Designing a nanobody against a Trm112 family protein

How does a binder get a precise grip on a greasy surface? The site on this bacterial Trm112 family protein is rich in leucine, isoleucine and valine, spread over a helix and neighbouring loops. Such side chains cannot form hydrogen bonds, so a binder must match their shape and find polar partners in the backbone or the few polar residues nearby.

The target sequence is: MSGLNPELLEILVCPDTRRSLKLADASLVERVNQFIRSGKVTNRGGQKVTEPVDGGLTPEGSGPQLFYPIREEIPVLLVEEGISLESLKD

The starting nanobody, 124 residues long, is: EVQLVESGGGLVRAGGSLRLSCAASLRSFSFGIRASGWFRQDPGKEREFVAAINMDNGRTSYPDSVKGRFTISKDNARNAVYLQMNNLKPEDTAVYYCAVLAFDSVRRKLSQYWGQGTQVTVSS

Predicted structure:
């Protein structure tokens, strides 16, 4: 993720739950991308996610397990763009 | 677009204080500053994170090198962020840059903007 400073990204809060956000690690990003490539991801706005992500932001702590995509250095922090990690199941 | 102007730099003796300011000019009401921060850089060295603040809830973050000495604060009405620097040391000498993450609600795009920098020099 070139361009955006991680320290600025990580100070942000989840638009749904207001929890602090962390950058997703590489293994989580790859897991999300595996589901995206399999055509198995629908975001909370009801849109099918068909393009792999370059990274993501996840809320810390307990509560809904969400993933907000980052593509081309641009995170979209809207509730409807979030991906429920609990929905990523076989 | 967002334009950032830093001010408040200068020459100060070790142990002294300075207050930096960063004012944001927004071209459209659709832009909102979501996060702001300060970074610094000596010639020939990598840019170093100094402070960040969440513009919505005021949560802050600092590296250990400045924690307890520097305080970031905000004024949402003026789209401004400040850095209070106390107990300054010669190693704090650097060009200080303001940076923001701004969200354009019409384009649904979060972008990072930088100021031009302000020099802080701490003499022993």
């Amino acid at each position: 993720m070139s361009g955006l400073n991680p320290e600025l990204l990580e100070i942000l809060v989840c638009p749904d739950t207001r929890r602090s956000l962390k950058l997703a690690d590489a293994s989580l990003v790859e897991r999300v991308n595996q589901f995206i490539r399999s055509g198995k991801v629908t975001n909370r706005g009801g849109q099918k996610v068909t393009e792999p992500v370059d990274g993501g932001l996840t809320p810390e702590g307990s509560g809904p397990q969400l993933f907000y995509p980052i593509r081309e250095e641009i995170p979209v922090l809207l509730v409807e763009e979030g991906i429920s990690l609990e929905s990523l199941k076989d | 677009e967002v334009q950032l102007v830093e001010s408040g730099g200068g020459l100060v003796r070790a142990g002294g204080s300075l207050r930096l300011s960063c004012a944001a000019s927004l071209r459209s009401f659709s832009f909102g500053i979501r996060a702001s921060g300060w970074f610094r850089q000596d010639p020939g060295k990598e840019r170093e994170f100094v402070a960040a603040i969440n513009m919505d809830n005021g949560r802050t973050s600092y590296p250990d090198s400045v924690k307890g000495r520097f305080t970031i604060s905000k004024d949402n009405a003026r789209n401004a962020v400040y850095l209070q620097m106390n107990n300054l040391k010669p190693e704090d000498t650097a060009v200080y840059y303001c940076a923001v993450l701004a969200f354009d609600s019409v384009r649904r795009k979060l972008s990072q903007y930088w100021g031009q920098g302000t020099q802080v020099t701490v003499s022993s």

Numbering runs sequentially along each chain, not by an antibody scheme. Every structure and outcome here comes from computation, and no affinity has been measured. Each candidate is made from, and compared with, the best design so far, called the incumbent. All replacements are in the binder.

Is predicted binding enhanced by R108G/K109Y? In the binder's CDR3 loop, R108 lies against target L78 and forms a salt bridge with E80, while K109 only grazes target I74. Yes, it is enhanced, and this candidate becomes the incumbent. Binder G108 now makes a backbone hydrogen bond with target L77, binder L110 makes another with target P75, and Y109 rests on target I74 and V76. Flexible glycine may let the two backbones pair while the aromatic ring covers nonpolar surface, though the replacements share the credit.

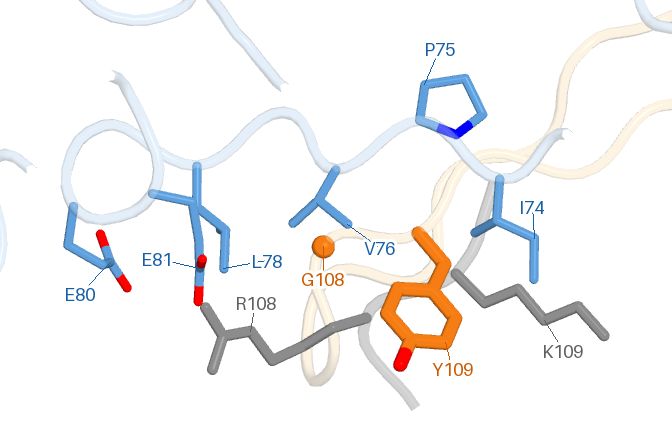
R108G/K109Y near target I74, P75, V76, L78, E80 and E81, with old side chains gray, new ones orange and target residues blue. Here and below, any dashes link polar atoms that lie close in one sampled model; the text counts only contacts that most of the models share.

What does G108A/Y109N do to predicted affinity? It alters the same CDR3 pair, which holds the backbone of target L77 and covers I74 and V76. It reduces it sharply, and no reliable bound structure emerges. Alanine may crowd the backbone pairing, or the small, polar asparagine may be a poor substitute for the ring.

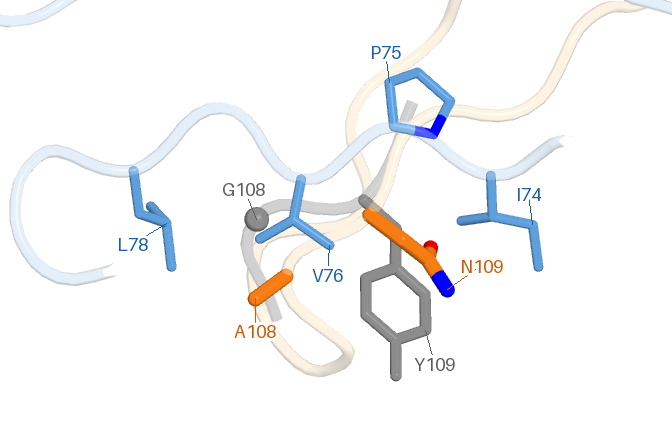
G108A/Y109N near target I74, P75, V76 and L78.

Is N54F/Q112R a help, a hindrance or neither for modelled binding? N54, in CDR2, touches target I11 and hydrogen-bonds to its backbone. Q112, in CDR3, lies on target L4 and bonds to the backbones of G3 and N5, with a further bond to N5. It is a large hindrance, leaving the binder's placement uncertain. Both amides probably serve as anchors: phenylalanine's side chain cannot hydrogen-bond, and arginine has a different reach and charge.

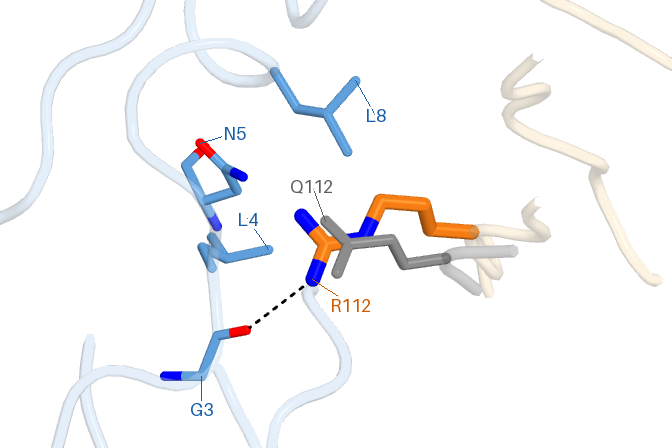
Q112R near target G3, L4, N5 and L8.

Does S36N/A99V strengthen computed binding? S36 in CDR1 and A99 in CDR3 each just brush target L8. No, it is essentially unaltered, so the incumbent stays. Binder V99 and A35 now press on target L8, but framework F39 loses that contact, and binder Q112 loses its bond to the target's N5 backbone. Gains and losses appear to cancel.

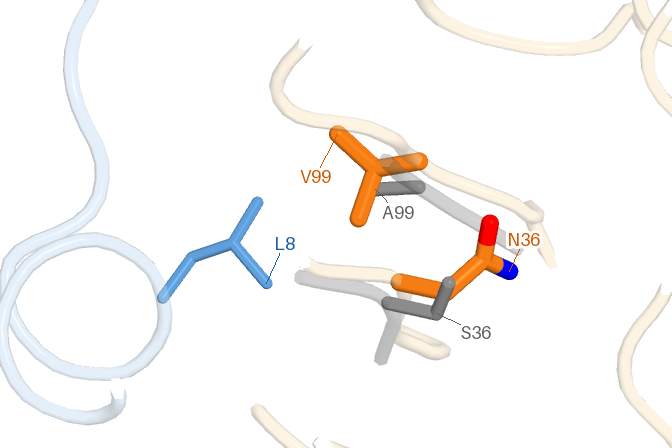
S36N/A99V near target L8.

How does expected affinity respond to V106R/R107T? In CDR3, V106 has no lasting contact with the target, and R107 skims target V76 and L78. It rises, and both replacements are carried forward. The new side chains engage no more than the old, although binder F103 gains contact with target L78. The contacts do not really explain this gain, which might reflect the loop's shape.

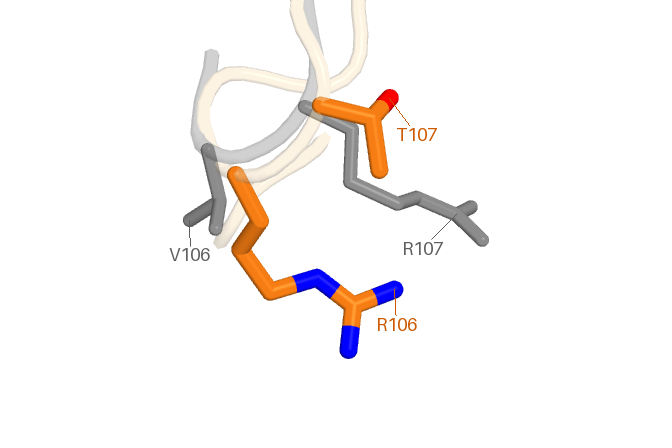
V106R/R107T, with no target residue close enough to be drawn.

What is the predicted verdict on A35L/Q112V? A35, in CDR1, sits against target L12, and binder Q112 bonds to target G3 and N5. It is a severe hindrance, with no trustworthy model of the complex. Valine cannot make glutamine's side-chain hydrogen bonds, and leucine may be too large for alanine's place. Either could be responsible.

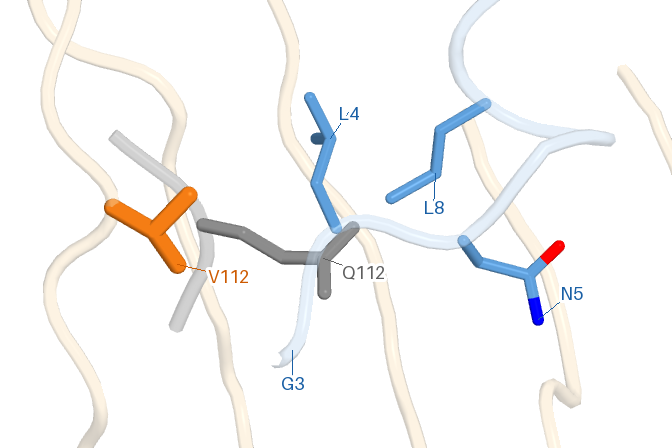
Q112V near target G3, L4, N5 and L8.

Is modelled binding enhanced by N57F/L110P? N57, in CDR2, hardly reaches target V13, while L110, in CDR3, pairs with the backbone of target P75 and nestles against P75 and L77. No, it is greatly diminished. F57 gains target V13 and R18, and P110 touches target I74 and P75, but the backbone bond disappears. Binder F103 shifts from target L78 to L12, and binder N54 and L101 lose their packing on I11 and L12, respectively. Proline has no backbone NH to donate, which plausibly disrupts the pairing.

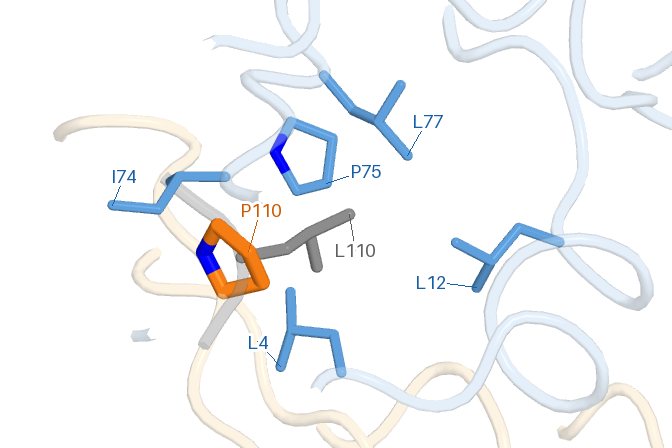
L110P near target L4, L12, I74, P75 and L77.

What does A35W/I53L do to computed affinity? Binder A35 meets target L12, and I53, in CDR2, lightly touches target I11. It reduces it steeply, and the complex cannot be modelled with confidence. Tryptophan is probably too bulky here, though I53L may contribute.

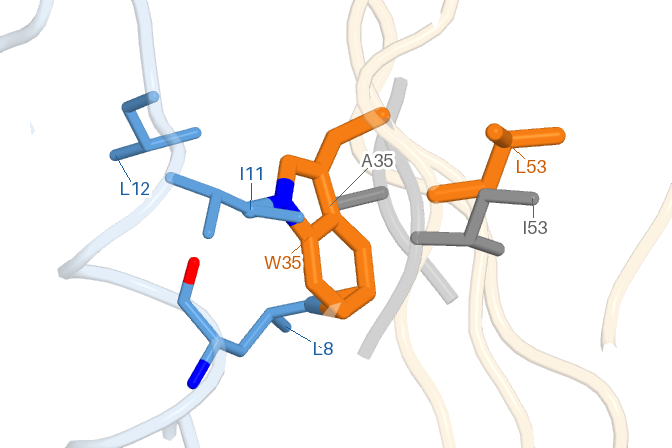
A35W/I53L near target L8, I11 and L12.

Would L110Y help or hinder predicted binding? It replaces only the CDR3 leucine that lies on target P75 and L77 and bonds to the P75 backbone. It hinders. Y110 keeps the packing and reaches target L12, but the backbone bond goes, and binder G108 and F103 both lose their hold on target L77. The larger ring seems to displace its neighbours.

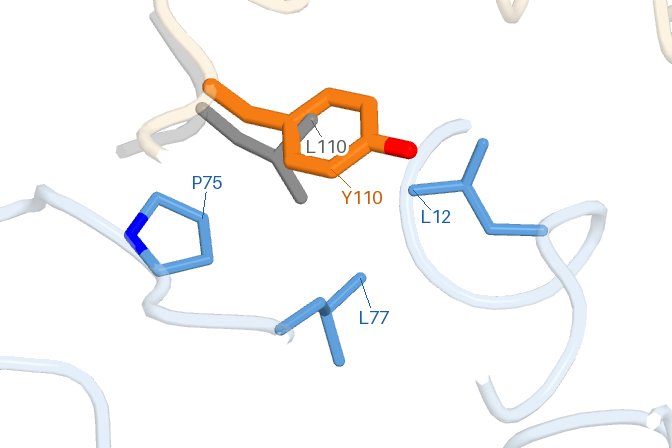
L110Y near target L12, P75 and L77.

Does Q112E improve expected binding? The binder's glutamine lies on target L4 and hydrogen-bonds to G3 and N5. No, binding is diminished. E112 keeps the bonds to target N5 and packs against L4, N5 and L8, but the G3 bond vanishes, and framework W114 leaves target N5. Glutamate has nearly the same shape, so the likely trouble is chemical: its charged side chain cannot donate a hydrogen bond to a backbone carbonyl.

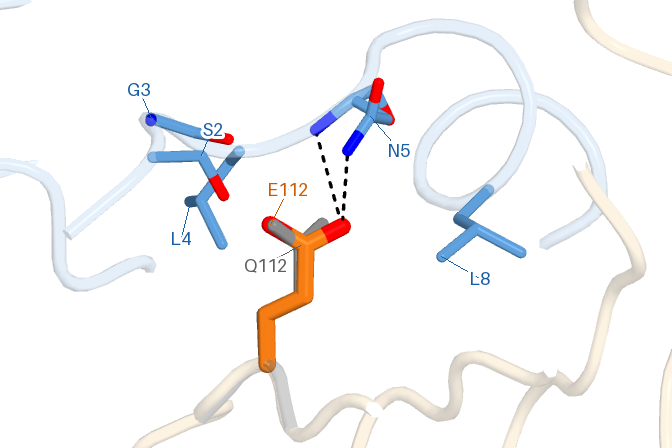
Q112E near target S2, G3, L4, N5 and L8.

Where does L101A/G108R take predicted affinity? In CDR3, L101 contacts target L8, L9 and L12, and G108 pairs with the backbone of target L77. It takes it far down, with no dependable binding arrangement. Trimming leucine presumably leaves a hydrophobic gap, and arginine may undo the backbone pairing, but their effects cannot be separated.

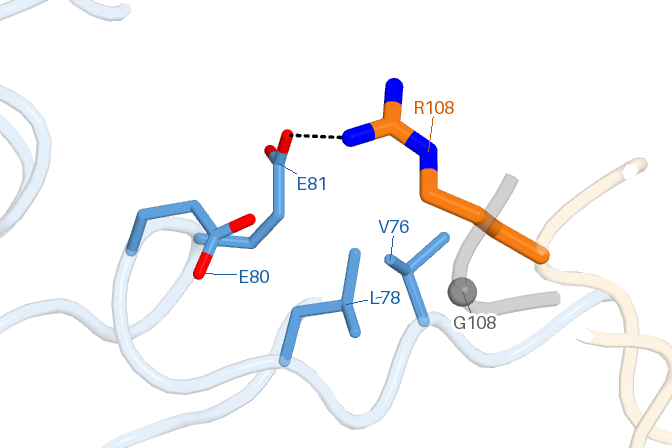
G108R near target V76, L78, E80 and E81.

Is G108R/Q112E a help, a hindrance or neither in the model? These CDR3 residues bond to separate parts of the target, G108 to L77 and Q112 to G3 and N5. It is a major hindrance, greater than Q112E alone. R108 touches target L78 and forms salt bridges with E80 and E81, yet the L77 and G3 bonds are gone. Binder N54, L101 and F103 also lose packing on target I11, L12 and L77, respectively. Exposed salt bridges apparently do not repay the loss of a close fit.

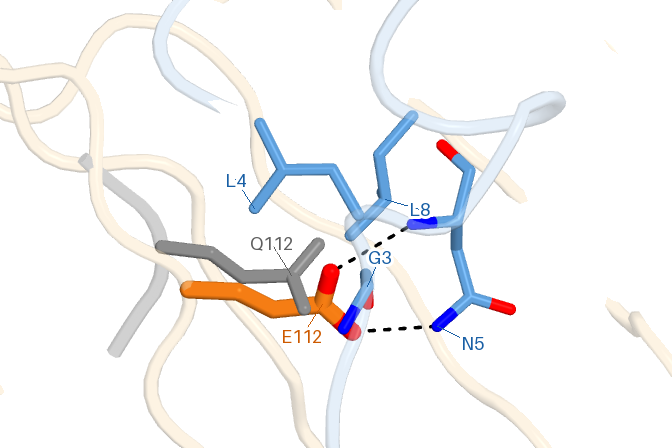
Q112E near target G3, L4, N5 and L8.

Is computed binding enhanced by S111H? This CDR3 serine makes no consistent contact with the target. Yes, it is enhanced, and the candidate becomes the incumbent. H111 settles against target I74, although binder F103 gives up target L78. The ring probably covers nonpolar surface that serine is too short to reach.

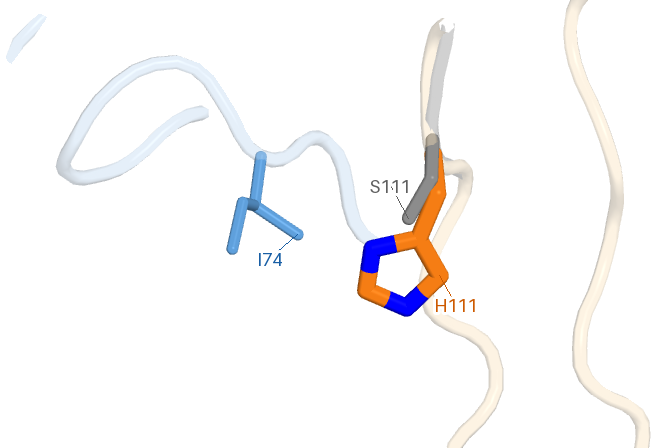
S111H near target I74.

What does A35E/S36G do to modelled affinity? In CDR1, A35 rests on target L12 and S36 grazes target L8. It reduces it greatly. E35 contacts target L8, I11 and L12 and bonds to the L12 backbone, while G36 makes no lasting contact. Binder L110 and Q112 gain packing on target L12 and L8, but binder N54 and L101 lose theirs on I11 and L9. A larger, charged side chain among these nonpolar residues is probably costly, and glycine may loosen the loop.

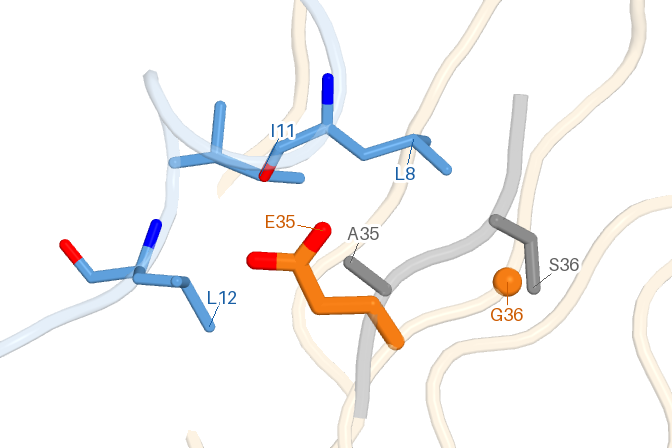
A35E/S36G near target L8, I11 and L12.

How should we judge N57V/Q112E for predicted binding? Binder N57 brushes target V13, and binder Q112 grips target G3, L4 and N5. It is a large hindrance. V57 only skims target V13 and R18, and E112 retains just the bond to the target's N5 backbone. Binder A52 and R59 gain contacts with target I11 and L12, while binder A35 and W114 lose L12 and N5. The weakened anchor at 112 is a likely contributor.

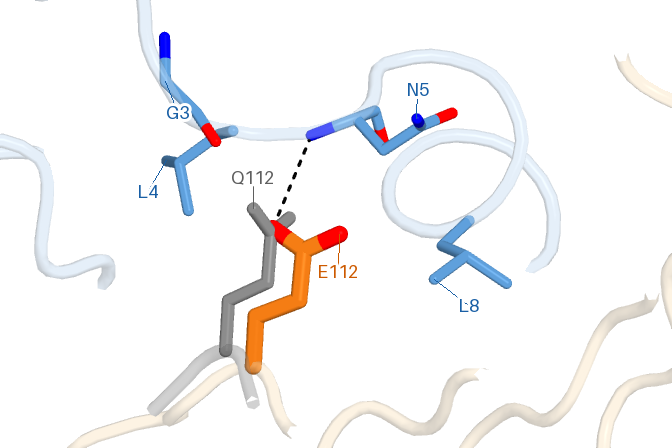
Q112E near target G3, L4, N5 and L8.

Does L110Y/Q112E strengthen expected binding? Binder L110 holds target P75 and L77, and binder Q112 holds target G3, L4 and N5. No, it is much diminished. Y110 reaches target L12 but loses the P75 backbone bond, and E112 loses the G3 bond. Binder F103 and G108 let go of target L77, and binder L101 of L12. The defects seen with each single replacement seem to add up.

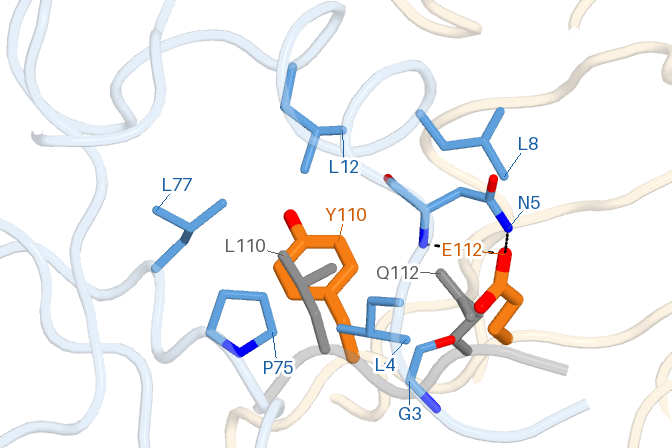
L110Y/Q112E near target G3, L4, N5, L8, L12, P75 and L77.

What does L110Y alone do to predicted affinity now that H111 is its neighbour? The binder's leucine still lies on target P75 and L77 and bonds to the P75 backbone. It reduces it sharply. Y110 keeps that bond this time and adds target L12, while binder A52 gains target I11. Yet binder F103 and G108 again lose target L77. That loss accompanies every L110Y candidate, making it a better explanation than the P75 bond.

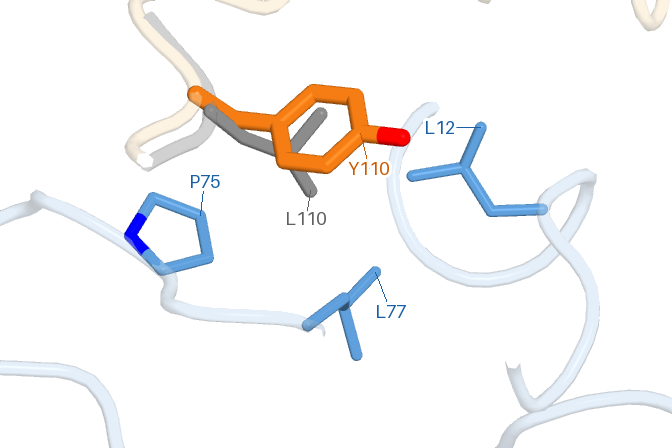
L110Y near target L12, P75 and L77.

The best design overall carries V106R/R107T/R108G/K109Y/S111H, all in CDR3. It is predicted to bind far better than the starting nanobody, with a confidently modelled interface.

Its sequence is: EVQLVESGGGLVRAGGSLRLSCAASLRSFSFGIRASGWFRQDPGKEREFVAAINMDNGRTSYPDSVKGRFTISKDNARNAVYLQMNNLKPEDTAVYYCAVLAFDSRTGYLHQYWGQGTQVTVSS

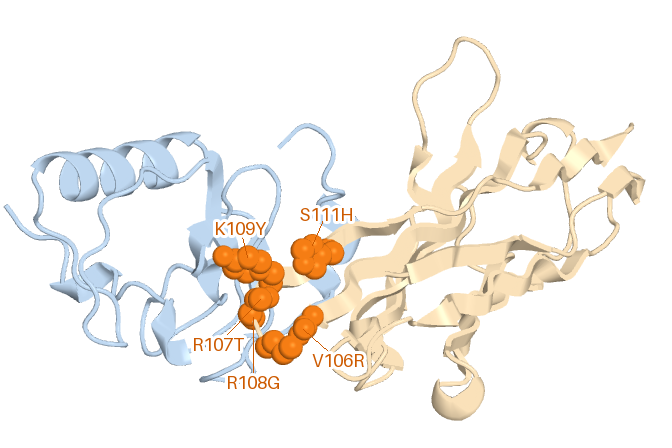
The whole final complex, with the target pale blue, the binder pale orange and side chains that differ from the start as orange spheres.

So what does this target want? The predictions favor a CDR3 that pairs with the backbone of target P75 and L77, with glycine at binder position 108 and leucine at 110. They favor rings at 109 and 111 to cover target I74 and V76, and a neutral glutamine at 112 to bond with target G3 and N5. Around the target's helix, they favor keeping binder L101 against L8, L9 and L12, a small A35 beside L12, and N54 bonded to the I11 backbone. Binder F103 on target L77, R59 on I11, and framework F39, F49 and W114 on N5, E7 and L8 complete the interface.

The predictions most clearly disfavor tyrosine at 110 and glutamate at 112, each tested alone. Evidence from paired replacements also argues against bulk or charge at 35, proline at 110, and giving up the backbone bond at 108 for salt bridges. Added contacts are favored here when they leave the backbone hydrogen bonds intact.